# Designing a minibinder for a hemerythrin-like domain

A helical surface that mixes acidic, basic and nonpolar side chains poses a chemical problem: a binder must fit its shape while compensating for the water it displaces from charged groups. Here that surface belongs to a hemerythrin-like domain-containing protein from Rhodobacterales. All structures and binding outcomes below are computed, and experiments might disagree with them.

The target sequence is: MNAYSDLSMKSEDVLRVELEEFRREHRDLDEAIRALQDKGTADQLMVQRLKKKKLWLRDMIARIEDRLYPDIIA

The starting design, an 80-residue minibinder, is: SRRIRELEAEIARLMRELSEMARRNGDARTVYDLMRRLAREGARQPNPVQLIKLLARIIRFLRILIEILAASEAERAAAQ

Mutations always refer to the binder. Each variant is made from, and compared with, the best design so far, called the template.

## Helices 2 and 3 around the target's leucines

What happens when D27R reverses a charge on helix 2?

Predicted affinity is far lower. Binder D27 lies against target L36, A42 and M46 and hydrogen-bonds to the backbone of target D43. Arginine might seem a good partner for that acidic residue, but the variant has no reliable modelled placement. The short side chain's fit and hydrogen bond may matter more than charge.

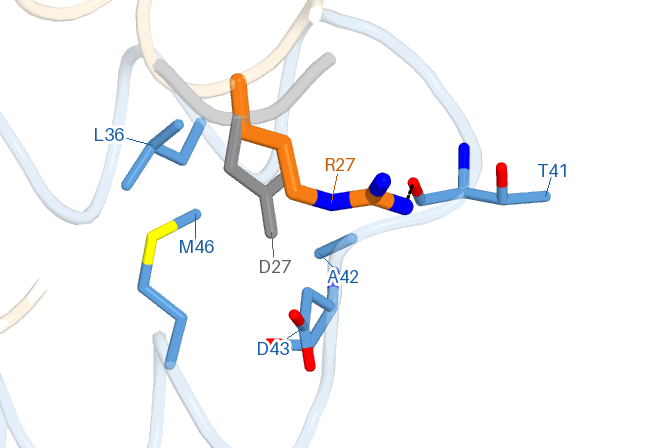
D27R near target L36, A42, D43 and M46, with the old side chain gray, the new one orange and target residues blue. Only one of the repeated predictions is pictured each time, with dashes for its possible hydrogen bonds; the text goes by what most predictions agree on, which may be fewer bonds.

How does L65E/S72M on helix 3 fare?

It is a much poorer predicted binder, with an uncertain pose. In the template, L65 grazes target L29, A32 and L50, while S72 grazes target L45, M46 and R49. Placing glutamate among nonpolar groups is plausibly costly, although the two mutations' effects cannot be separated.

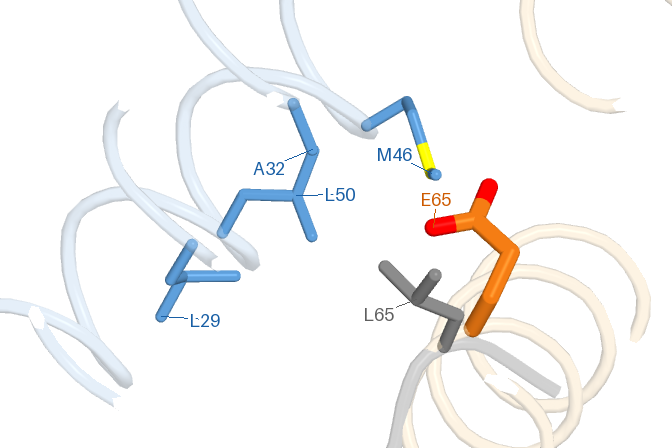
L65E, overlaid on the earlier pose, near target L29, A32, M46 and L50.

What follows when F61I removes an aromatic ring from helix 3?

Predicted binding is reduced. Binder F61 rests against target D28 and L29, and the isoleucine variant cannot be placed with confidence. This template may rely on the ring to stay seated.

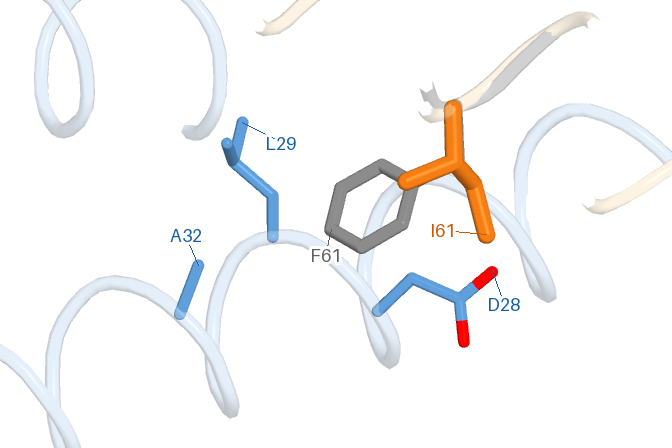
F61I, overlaid on the earlier pose, near target D28, L29 and A32.

What does one extra carbon do in V31I, on helix 2?

Predicted affinity is higher, and this variant becomes the template. Both side chains contact target L36, so the larger isoleucine probably fills the same nonpolar space more snugly.

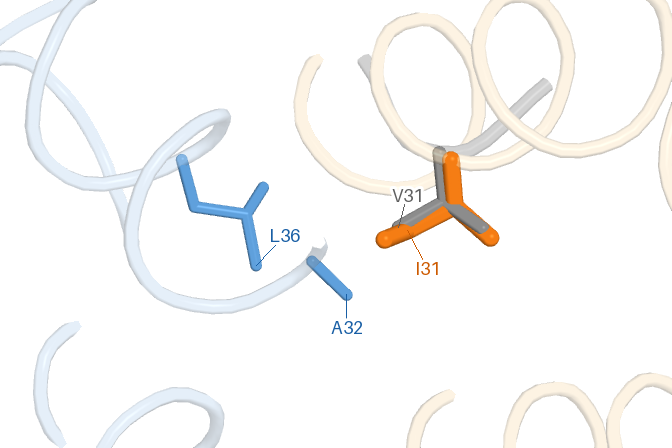
V31I beside target A32 and L36.

## Along helix 3

How does I68E, which trades a hydrocarbon side chain for an acid, compare?

Predicted binding is greatly improved, and the mutation is carried forward. Binder I68 lies against target R49 and L50, whereas E68 contacts target M46 and R49 and forms a salt bridge with the arginine. Glutamate seems to suit this spot by offering both a short carbon stem and a complementary charge. Elsewhere, binder S72 gains a hydrogen bond to target D43, and binder R57 settles against target E25.

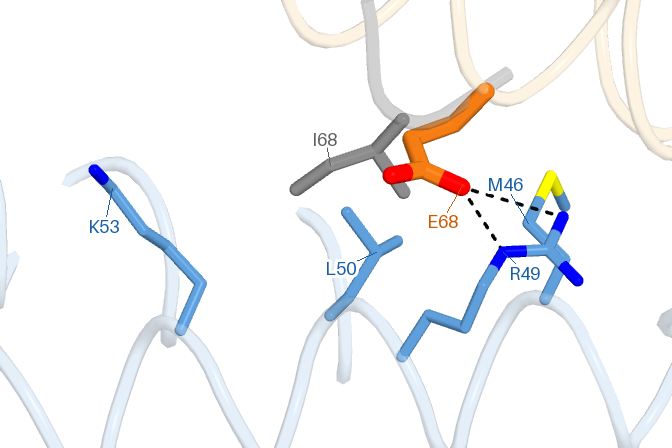
I68E among target M46, R49, L50 and K53.

What is the effect of R60V/E75P?

This variant is a poorer predicted binder. Salt bridges from binder R60 to target E25 and from binder E75 to target R49 disappear, and neither replacement keeps a stable contact. Binder S72 also loses its hydrogen bond. Proline may distort the helix, but either mutation could account for the decline.

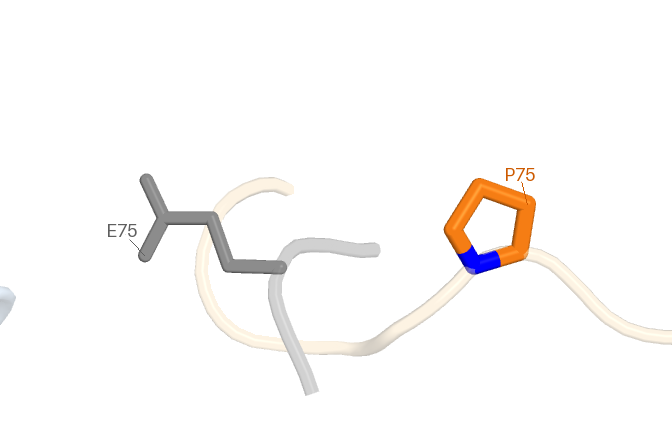
E75P, with the old binder overlaid on the new pose and no target residue near enough to draw.

Does it matter when E68Q turns the acid into an amide?

It does: predicted affinity is much lower. Binder Q68 touches target M46 and L50 but lacks the salt bridge to target R49. Because glutamine and glutamate are nearly the same size, the comparison points to charge as the valuable feature.

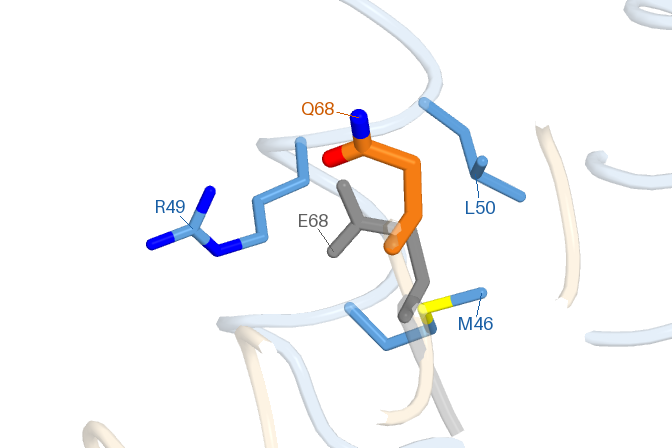
E68Q near target M46, R49 and L50.

What comes of exchanging one base for another in K53R?

Predicted binding is essentially unchanged, so the template stays. Binder K53 only brushes target V17, and arginine brushes target V17 and E21 without forming a salt bridge.

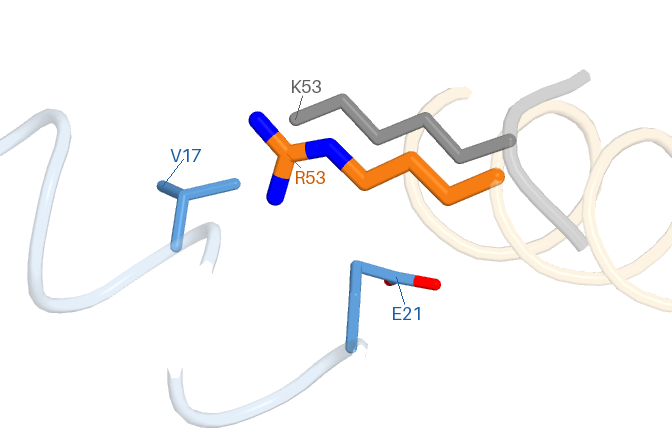
K53R near target V17 and E21.

## Across both contact helices

How does R37M/L69A, with a mutation on each helix, perform?

Predicted binding is sharply reduced. On helix 2, methionine gives up the salt bridge between binder R37 and target E31. On helix 3, alanine still reaches target M46, though it offers less nonpolar surface than leucine. Either change, or both, could be responsible.

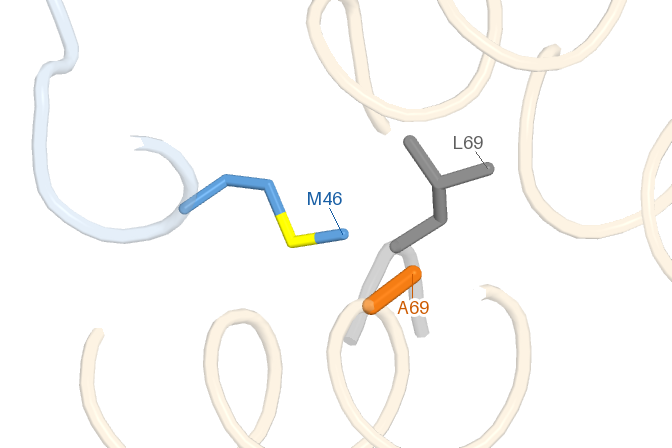
L69A beside target M46.

What happens when L38N/F61R makes two nonpolar positions polar?

The result is a far poorer predicted binder. Binder R61 forms salt bridges with target D28 and E31, but the ring's contact with target L29 is lost, as is the bridge from binder R37 to target E31. Binder position 38, on helix 2, makes only glancing contact before and after. New salt bridges need not yield a net gain, perhaps because they displace existing ones.

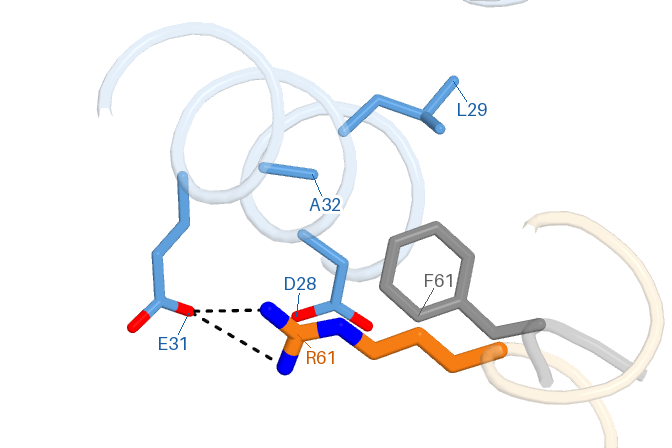
F61R among target D28, L29, E31 and A32.

And how does L38N/E68W fare?

Predicted affinity is again much lower. Tryptophan spreads over target M46, R49 and L50 but cannot form the salt bridge, and binder D27 and S72 lose their close fit with target M46. This agrees with a preference for an acid at binder position 68. However, L38N is never tested alone and could contribute to both this decline and the previous one.

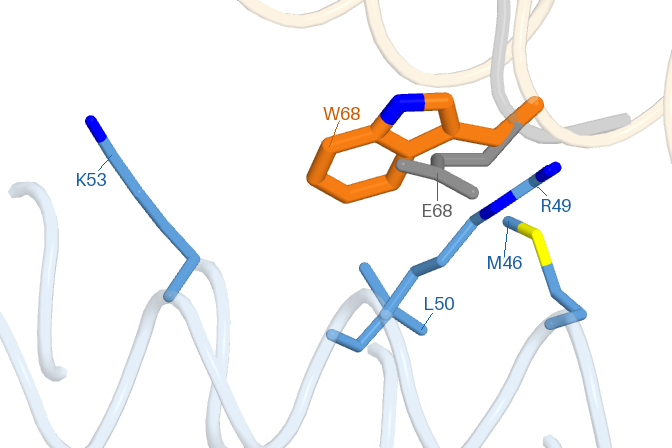
E68W near target M46, R49, L50 and K53.

## Facing target R24, R49 and their neighbors

What does L54D/A71I on helix 3 do?

It gives a better predicted binder, and both mutations join the template. Binder L54 has no lasting target contact, whereas D54 forms a salt bridge with target R24. Binder A71 only skims target R49, while the bulkier I71 rests against it. Both changes look helpful, but neither is isolated.

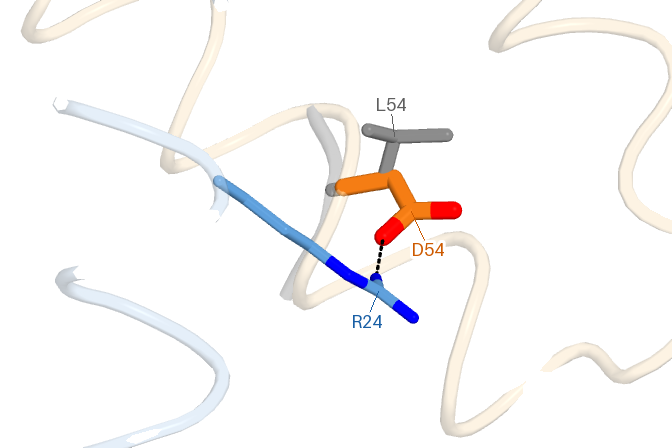
L54D beside target R24.

How does F61I behave in this template?

Predicted affinity is about the same, and F61 is retained. Isoleucine contacts target E25 and D28 rather than D28 and L29. Meanwhile binder L65 closes against target A32 and L50, and binder K53 meets target E21. The mutations adopted since the earlier F61I variant may make the interface less dependent on the ring.

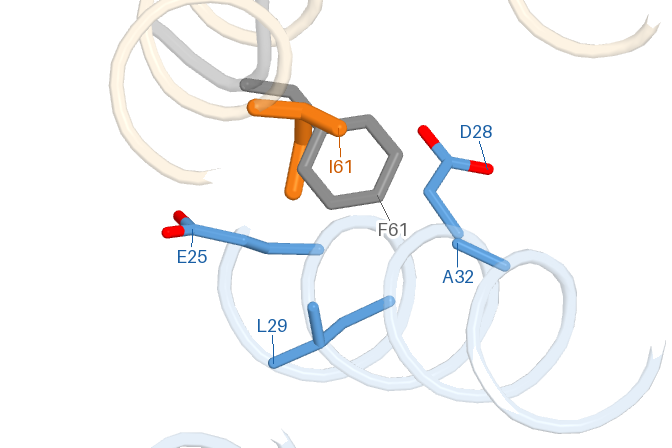
F61I near target E25, D28, L29 and A32.

What follows from the charge reversal K53E?

Predicted binding shows no clear change, and the template is kept. Lysine's faint contact with target E21 gives way to two acids in proximity. Together with K53R, this suggests a peripheral position where water screens the charges.

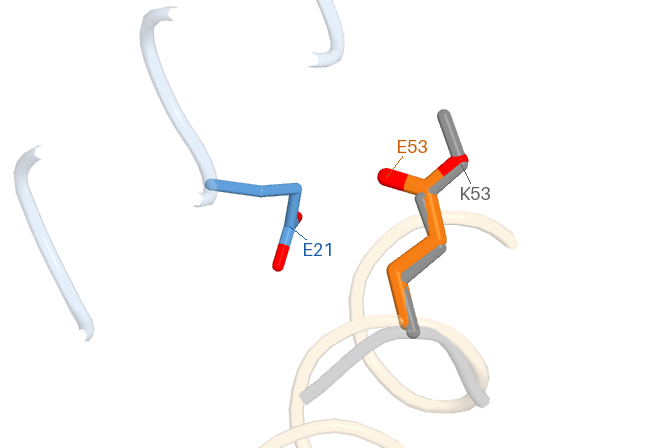
K53E beside target E21.

What happens when L34S shortens a side chain on helix 2?

The variant is a comparable predicted binder and is not adopted. Binder L34 sits against target E31 and A32, whereas serine merely grazes target A35. The salt bridge from binder R37 also disappears. The contacts do not explain why these losses are tolerated.

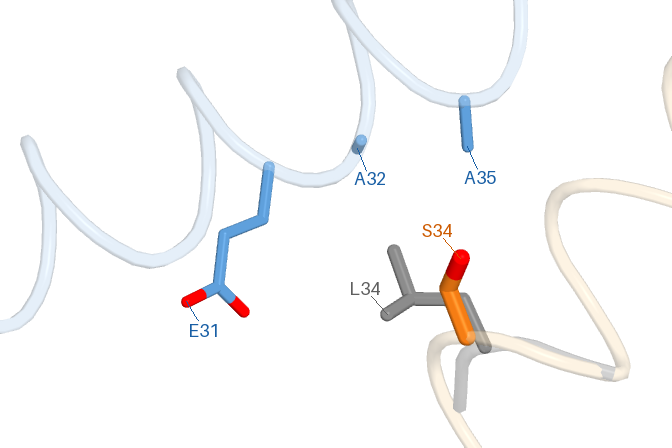
L34S near target E31, A32 and A35.

How does R57T on helix 3 compare?

Predicted affinity holds roughly level, leaving the template in place. Binder R57 forms a salt bridge with target E21 and lies along target R24 and E25, while threonine keeps only the R24 contact. Relief of repulsion between the two arginines may offset the lost bridge.

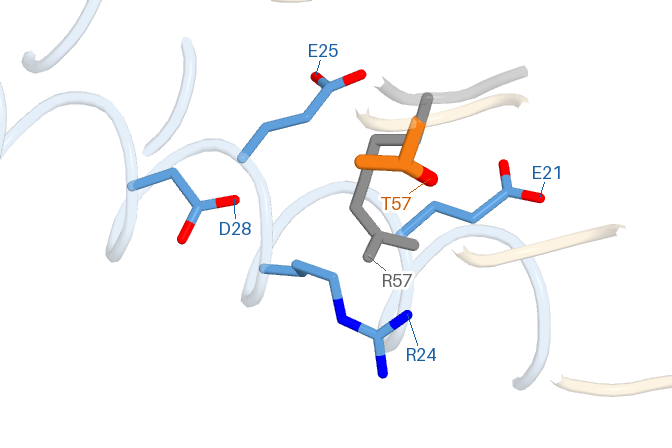
R57T among target E21, R24, E25 and D28.

What about a smaller branched side chain, as in F61V?

Predicted binding is nearly unchanged, and F61 again stays. Valine keeps contact with target D28 but loses target L29. As with isoleucine in this template, binder L65 and K53 gain contacts, which may compensate.

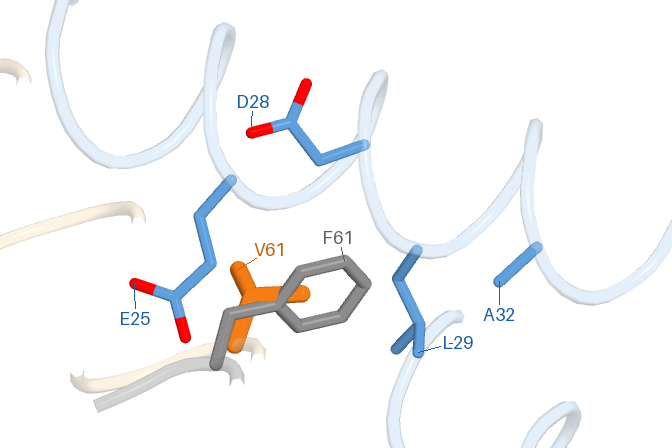
F61V near target E25, D28, L29 and A32.

What does L38H bring to helix 2?

Predicted affinity is similar, so L38 remains. Like leucine, histidine lies against target D28, and it adds a hydrogen bond to target E31. That bond may only repay the cost of taking polar groups out of water.

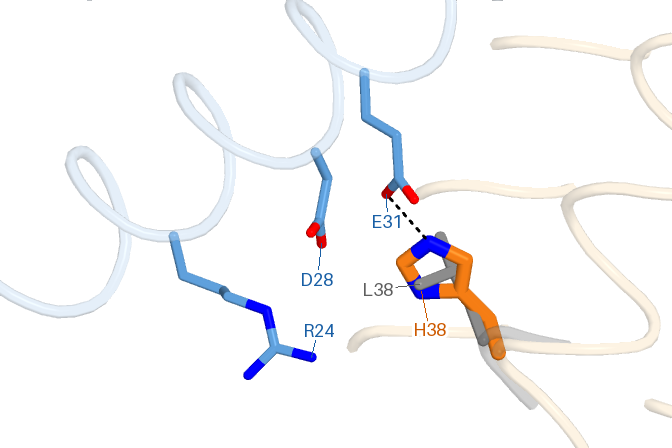
L38H near target R24, D28 and E31.

## The whole interface

The best design carries V31I/L54D/I68E/A71I. It is a far better predicted binder than the starting design, and its interface is modelled with confidence.

Its sequence is: SRRIRELEAEIARLMRELSEMARRNGDARTIYDLMRRLAREGARQPNPVQLIKDLARIIRFLRILIEELAISEAERAAAQ

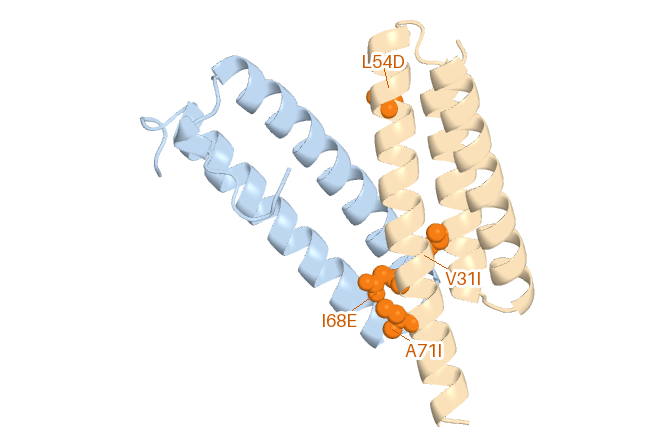
The final complex, with the target pale blue, the binder pale orange and side chains that differ from the start as orange spheres.

The predictions most clearly favor glutamate at binder position 68, paired with target R49. Around target L36, they favor aspartate at binder position 27 and isoleucine at 31. Binder D54 and I71 are favored as a pair, offering an acid to target R24 and nonpolar bulk to target R49. Variants with two mutations give less specific support for keeping binder R37, R60 and E75 opposite complementary charges, leucines at 65 and 69, and the hydrogen-bonding serine at 72.

Binder position 61 suits a nonpolar side chain, with the ring preferred in the starting design but dispensable in the final one. Positions 34, 53 and 57 tolerate the substitutions tried, and 38 accepts histidine. The predictions argue against arginine at 27 and against removing the charge at 68. More tentatively, they disfavor charged side chains at 61 or 65, asparagine at 38 and proline at 75.